# Minibinder mutations against a DUF664 domain-containing protein

The target is a DUF664 domain-containing protein from a Chloroflexota bacterium.

Target sequence: MRRKDLETLFDFSYWMKDRILDRAGRLTGAEFTVPSALTTRDLRGTLVHALDVELSWRARLQRRPEAVWKKALPVTDYPSVAALAEHWRRDEAEMRAWLASLDDDLLAREFDLMASAATATPEERYPLWYYVLHIHTHTQQQLSDAAVLLTRMGQSPGNVEFLDYADAARARAAGRT

Starting binder sequence: MSDAERAIARIRILAYSRDEFEMFDLAEDFTRFAERSGDPVALEMLEYVDDIFDQGIDFYMKSKRLRRLLARFER

The predicted pose of the binder on its target:
């Protein structure tokens, strides 16, 4: 998988995330945190988890110190959708910059996920692009759970599938909205 | 079967959870077991489980870390 393909998939994730957060912003605080038996986390927890995993995976793939990525984001740091959107906007900028720094040869090369000599295992040597793709697919699963929760609350984001994104991206490029 | 052996058996099931719902349920069950048992091996394993679940990591990474924990105690 090439860098430009991954950039497209993450652009799709951020397009979908923006639609999800727009609808979530229309909820009350109680609705934002209401438990659901259908999902592991409430809506806030689901969205914070998606951001948290993207941050922690990127830091790990960048070989940053364990202290940077090991601690979970406390959901209480995100009392509103606006606070979450602000942090996710910074994450998006950092992810786009990091993806732009990668090349296709690096992405195809085996990445030792457990690069500590004491803890390395053979099973954790996929091509780097596998782990980058995993971040995207994980985000898609979390945003799909969020879409279900929003739909049950009367705030459906509508169709947020890849071809919906592709049509929107084509319209923007042609000067249509 | 000893409580240490029961703890190892529970971690095996937890480490091979099929999804996050099952994993969280099994982690809660393990926590209750280890605390009620008081077995030193079970309590040591609980410290590692708590550390794994305090991390901002996804189901895939939790599974990998739990399998490494399992391997450490099965020897």
């Amino acid at each position: 998988m090439r860098r430009k393909d991954l950039e497209t998939l993450f652009d799709f994730s951020y397009w979908m995330k923006d639609r999800i957060l727009d609808r979530a912003g229309r909820l009350t605080g109680a609705e934002f945190t209401v438990p659901s038996a259908l999902t592991t986390r409430d809506l806030r927890g689901t969205l914070v988890h998606a951001l948290d995993v993207e941050l922690s995976w990127r830091a790990r793939l960048q070989r940053r110190p364990e202290a940077v990525w090991k601690k979970a984001l406390p959901v209480t740091d995100y009392p509103s959708v606006a606070a979450l959107a602000e942090h996710w906007r910074r994450d998006e900028a950092e992810m786009r910059a990091w993806l732009a720094s990668l090349d296709d040869d690096l992405l195809a090369r085996e990445f030792d996920l457990m690069a500590s000599a004491a803890t390395a295992t053979p099973e954790e040597r996929y091509p780097l692009w596998y782990y980058v793709l995993h971040i995207h697919t994980h985000t898609q699963q979390q945003l799909s759970d969020a879409a279900v929760l929003l739909t049950r609350m009367g705030q459906s984001p509508g169709n947020v599938e890849f071809l919906d994104y592709a049509d929107a991206a084509r319209a923007r490029a042609a000067g249509r909205t | 079967m000893s409580d240490a052996e029961r703890a190892i058996a529970r971690i095996r099931i937890l480490a091979y959870s099929r999804d996050e719902f099952e994993m969280f349920d099994l982690a809660e069950d393990f926590t209750r077991f280890a605390e009620r048992s008081g077995d030193p091996v079970a309590l040591e394993m609980l410290e590692y489980v708590d550390d794994i679940f305090d991390q901002g990591i996804d189901f895939y990474m939790k599974s990998k870390r739990l399998r490494r924990l399992l391997a450490r105690f099965e020897r």

Every structure, gain, loss and neutral result here is computed rather than measured.

Mutant 1. G56A gives a large predicted loss against the starting binder, which is the initial working design. Gly56, in a binder loop, hydrogen-bonds through its backbone to the target's Ser56. With alanine the binder cannot be placed reliably, so the cost of the added methyl group is unexplained.

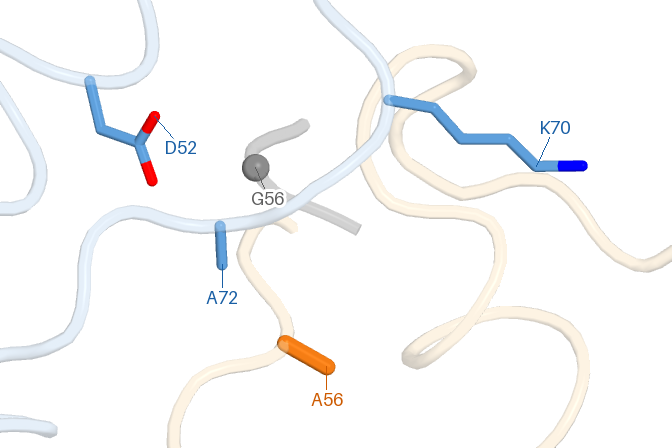
G56A overlaid on the working design's pose, with the old residue gray, the new one orange and target Asp52, Lys70 and Ala72 blue. Here and below, any dashes link polar atoms that lie close in one sampled model; only those that persist from model to model count as bonds in the text.

Mutant 2. M61F is predicted to be very damaging. Met61, in binder helix 4, rests against the target's Trp57 and Arg60, and the mutant has no dependable binding mode. A flexible methionine may fit this surface in a way that a rigid ring cannot.

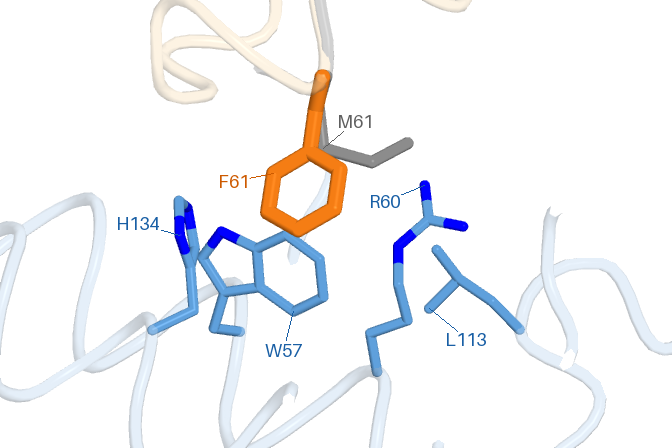
M61F overlaid on the working design's pose, beside target Trp57, Arg60, Leu113 and His134.

Mutant 3. With Q55L, computed binding goes down sharply. The binder's loop residue Gln55 lies against target Lys70, and leucine leaves the complex uncertain. A polar amide may be a better neighbor for that lysine than a branched hydrocarbon.

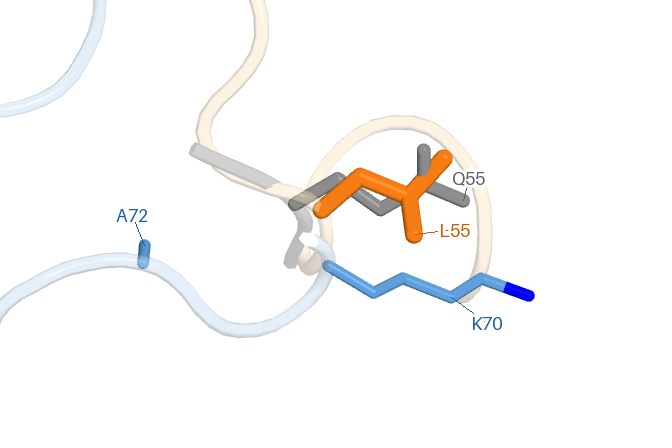
Q55L near target Lys70 and Ala72, shown on the working design's pose.

Mutant 4. D58E underperforms badly in silico. Asp58, in the same binder loop, hydrogen-bonds to target Trp57 and His134 and contacts Val53 and His138. The mutant does not dock convincingly. Glutamate keeps the charge, so its extra methylene probably carries the carboxylate past its partners.

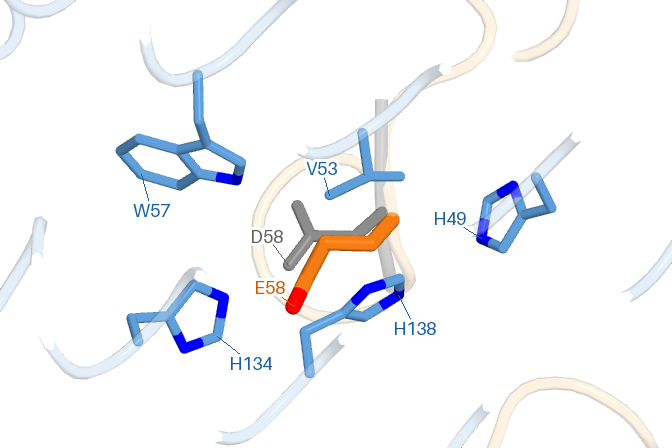
D58E on the working design's pose, among target His49, Val53, Trp57, His134 and His138.

Mutant 5. The predicted effect of F21M is strongly negative. Phe21, in binder helix 2, covers the target loop at Leu38, Thr39 and Thr40. Methionine is also hydrophobic, yet no reliable complex emerges, and the contacts do not show why.

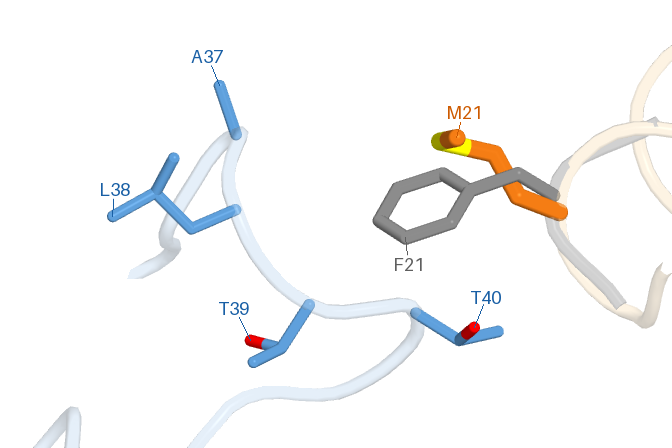
F21M superimposed on the working design's pose, by target Ala37 to Thr40.

Mutant 6. F21Q brings a large predicted loss. A polar amide replaces the binder's ring against target Leu38 to Thr40, and the binder's placement again becomes uncertain. Lost packing could contribute, but this does not establish that the ring is required.

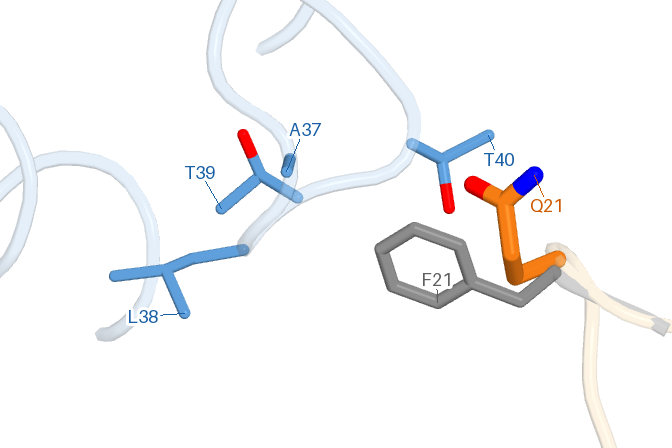
F21Q and target Ala37 to Thr40, drawn on the working design's pose.

Mutant 7. Computed binding falls steeply with K64A. Lys64, in binder helix 4, only grazes target Glu123 and Glu124, but the mutant has no trustworthy pose. Charge attraction may matter more than such light contact suggests. The run of uncertain complexes also hints that the starting interface is easily upset.

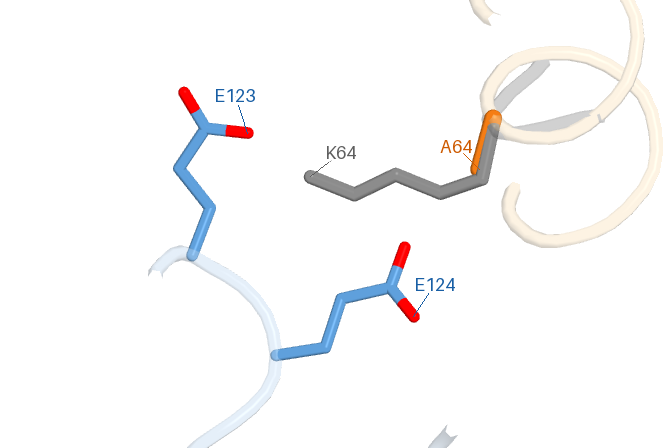
K64A overlaid on the working design's pose, near target Glu123 and Glu124.

Mutant 8. R65M outperforms the working design by a wide margin in silico. Arg65, in binder helix 4, puts a positive charge close to target Arg60. The neutral Met65 only brushes target Arg60 and Met114, while binder Glu20 gains a hydrogen bond to target Thr40. With so little new packing, relief of repulsion is the likely cause. R65M joins the working design.

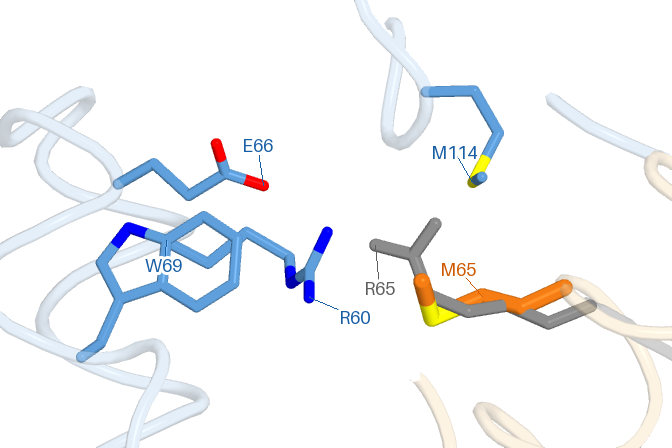
R65M with target Arg60, Glu66, Trp69 and Met114.

Mutant 9. R75V is predicted to be tolerated, without benefit, and is not kept. The binder's terminal Arg75 has only a glancing contact with target Thr119, and valine has no lasting partner. Binder Tyr60 also loses contact with target Trp57, so neither interaction appears essential.

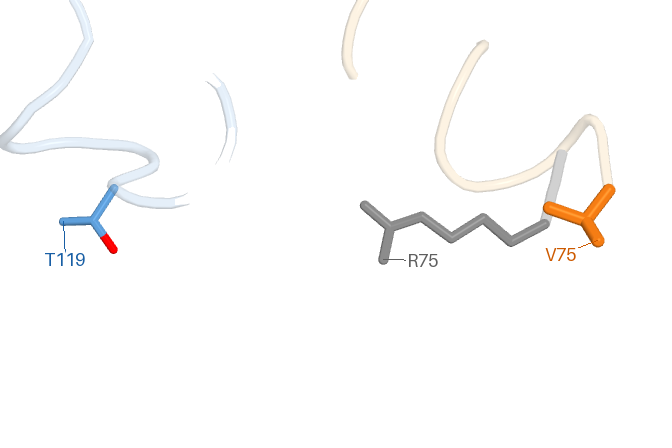
R75V beside target Thr119.

Mutant 10. M61N is predicted to be severely damaging. Binder Met61 now lies against target Trp57, Arg60 and Leu113, and asparagine yields no credible complex. It is probably too short and polar for this largely nonpolar patch. Together with M61F, this suggests that both shape and hydrophobicity matter.

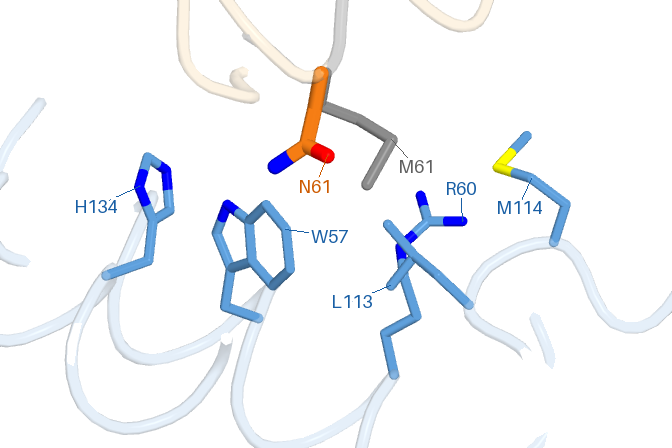
M61N on the working design's pose, with target Trp57, Arg60, Leu113, Met114 and His134.

Mutant 11. The predicted effect of D54E is neutral, and the working design keeps Asp54. At this position in binder helix 3, either residue forms a backbone-to-backbone hydrogen bond with target Ala72, which plausibly makes side-chain length unimportant. New contacts from binder Phe24 to target Arg41 and from binder Met61 to target Met114 bring no clear advantage.

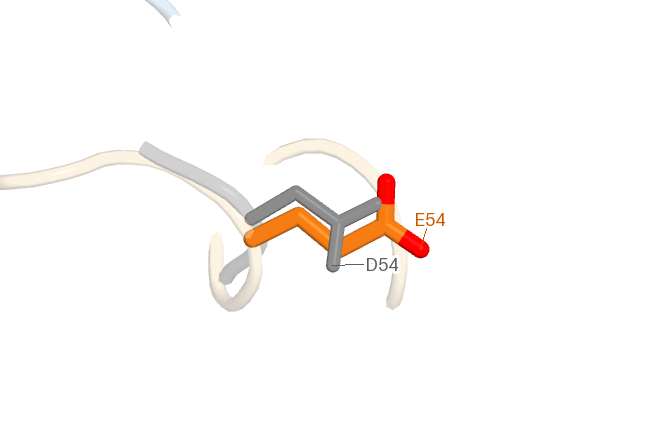
D54E, with no target residue near enough to draw.

Mutant 12. F21L leaves computed binding about level and is not adopted. Binder Phe21 contacts target Thr39 and Thr40, whereas leucine reaches only Thr40. The hydrogen bonds from binder Glu20 to target Thr40 and from binder Gly56 to target Ser56 also disappear. The ring seems dispensable here, perhaps because R65M has made the interface more forgiving.

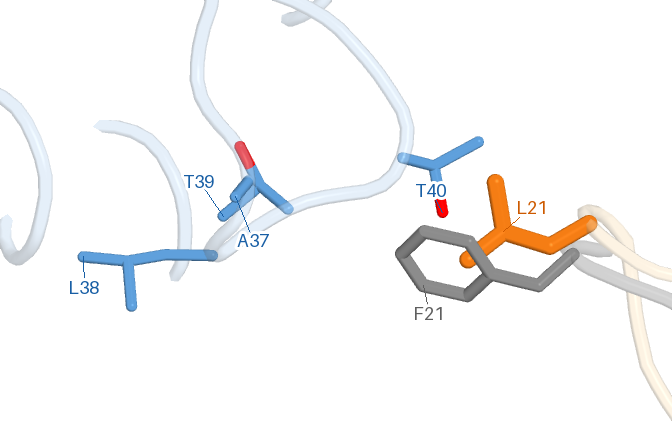
F21L next to target Ala37 to Thr40.

Mutant 13. F24A underperforms in silico. Phe24, in binder helix 2, lightly touches target Thr40 and Arg41, and alanine makes no sustained contact. The ring may provide useful cover for that loop or support the binder's own fold.

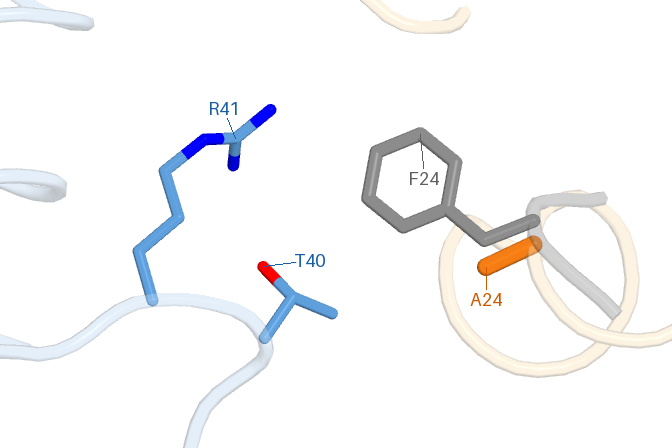
F24A with target Thr40 and Arg41.

Mutant 14. L70V gives neither a predicted gain nor a loss, so Leu70 stays. Neither side chain at this site in binder helix 4 engages the target consistently, which fits the neutral result of a conservative swap.

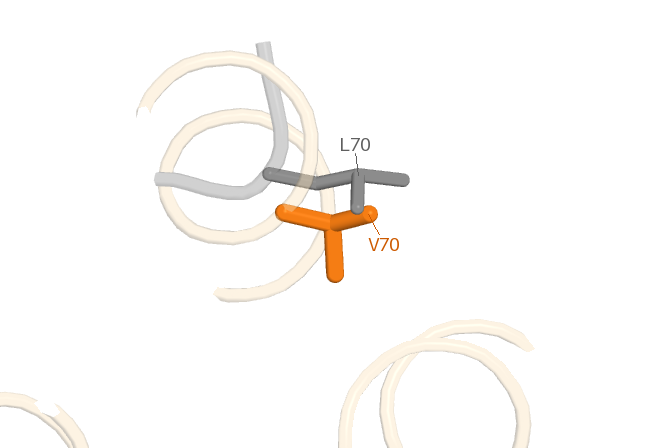
L70V, with no target residue within drawing range.

Mutant 15. F21E is predicted to be tolerated but no better, and Phe21 stays. Glutamate gives up the ring's contacts with target Thr39 and Thr40, and binder Glu20 loses its hydrogen bond to Thr40. Since even a charged residue is accepted, the losses with F21M and F21Q may reflect the starting background more than a need for hydrophobic packing.

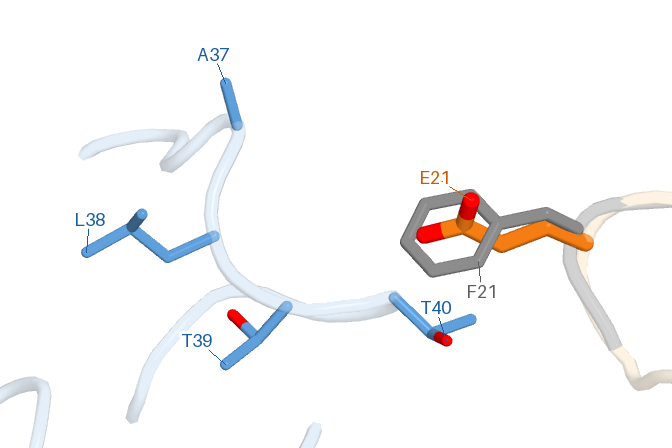
F21E alongside target Ala37 to Thr40.

Mutant 16. For G56S, the predicted effect is negative. The binder's new serine keeps glycine's backbone hydrogen bond to target Ser56, adds hydrogen bonds with target Asp52, Ser56 and Lys70, and contacts Ala72. Meanwhile binder Glu20 loses its bond to target Thr40, and binder Met61 leaves target Arg60. The local bonds may come at the expense of fit elsewhere.

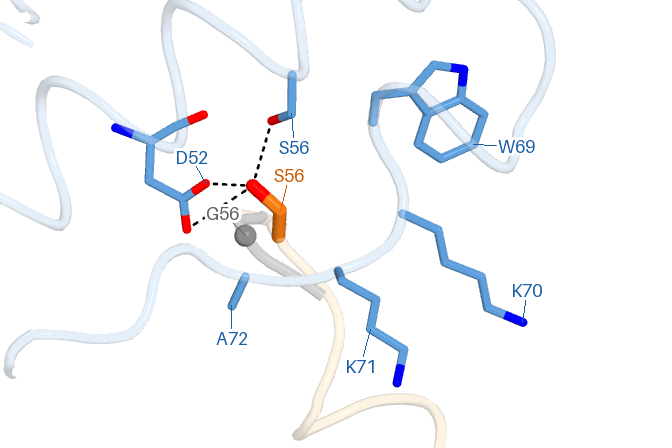
G56S among target Asp52, Ser56, Trp69, Lys70, Lys71 and Ala72.

Mutant 17. D58Q produces a large predicted loss. Binder Asp58 hydrogen-bonds to target Trp57 and His134 and sits against Val53 and His138, while glutamine leaves the binding mode unresolved. Both replacements tried here are longer than aspartate, so reach is a likely problem, and losing the charge may add to it.

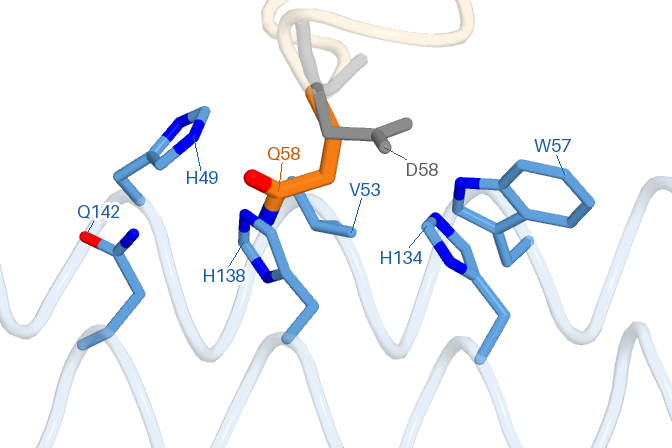
D58Q overlaid on the working design's pose, with target His49, Val53, Trp57, His134, His138 and Gln142.

Mutant 18. G56P is predicted to be advantageous. Proline trades glycine's backbone hydrogen bond for packing against target Asp52, Ser56, Lys70, Lys71 and Ala72. Binder Asp58 gains packing with target His134 but leaves Val53, binder Asp54 loses its backbone bond to target Ala72, and binder Tyr60 loses contact with target Trp57. The ring may fill this site while stiffening the loop, a combination that alanine and serine do not offer. G56P joins the working design.

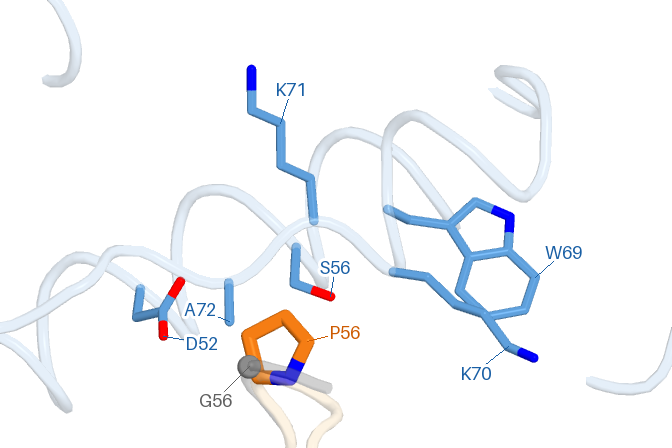
G56P with target Asp52, Ser56, Trp69, Lys70, Lys71 and Ala72.

The best design overall carries R65M and G56P. It far outperforms the starting binder in silico, and its interface is predicted with confidence.

Final binder sequence: MSDAERAIARIRILAYSRDEFEMFDLAEDFTRFAERSGDPVALEMLEYVDDIFDQPIDFYMKSKMLRRLLARFER

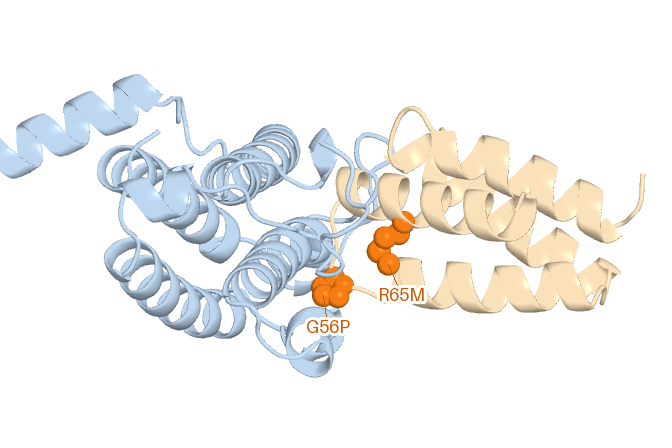
The final complex, with the target pale blue, the binder pale orange and the side chains that differ from the start as orange spheres.

The predictions favor an interface centered on the binder's loop and helix 4. Position 56 does best with proline against target Asp52, Ser56 and Lys70 to Ala72. Position 58 favors a short aspartate that hydrogen-bonds to target Trp57 and His134, and position 61 a flexible, hydrophobic methionine against target Trp57 and Leu113. Position 65 favors a neutral residue such as methionine near target Arg60.

Around this center, the modelled binder pairs Glu20 with target Arg41, Asp51 with target Lys70, and Lys64 and Arg68 with target Glu124, although of these only Lys64 is tested by mutation. The predictions also favor keeping Gln55 beside target Lys70 and Phe24 over target Thr40 and Arg41. With Met65 present, binder positions 21, 54, 70 and 75 accept the substitutions tried. They argue against a positive charge at binder position 65, longer side chains at 58, phenylalanine or asparagine at 61, alanine or serine at 56, leucine at 55, and trimming 24 or 64 to alanine.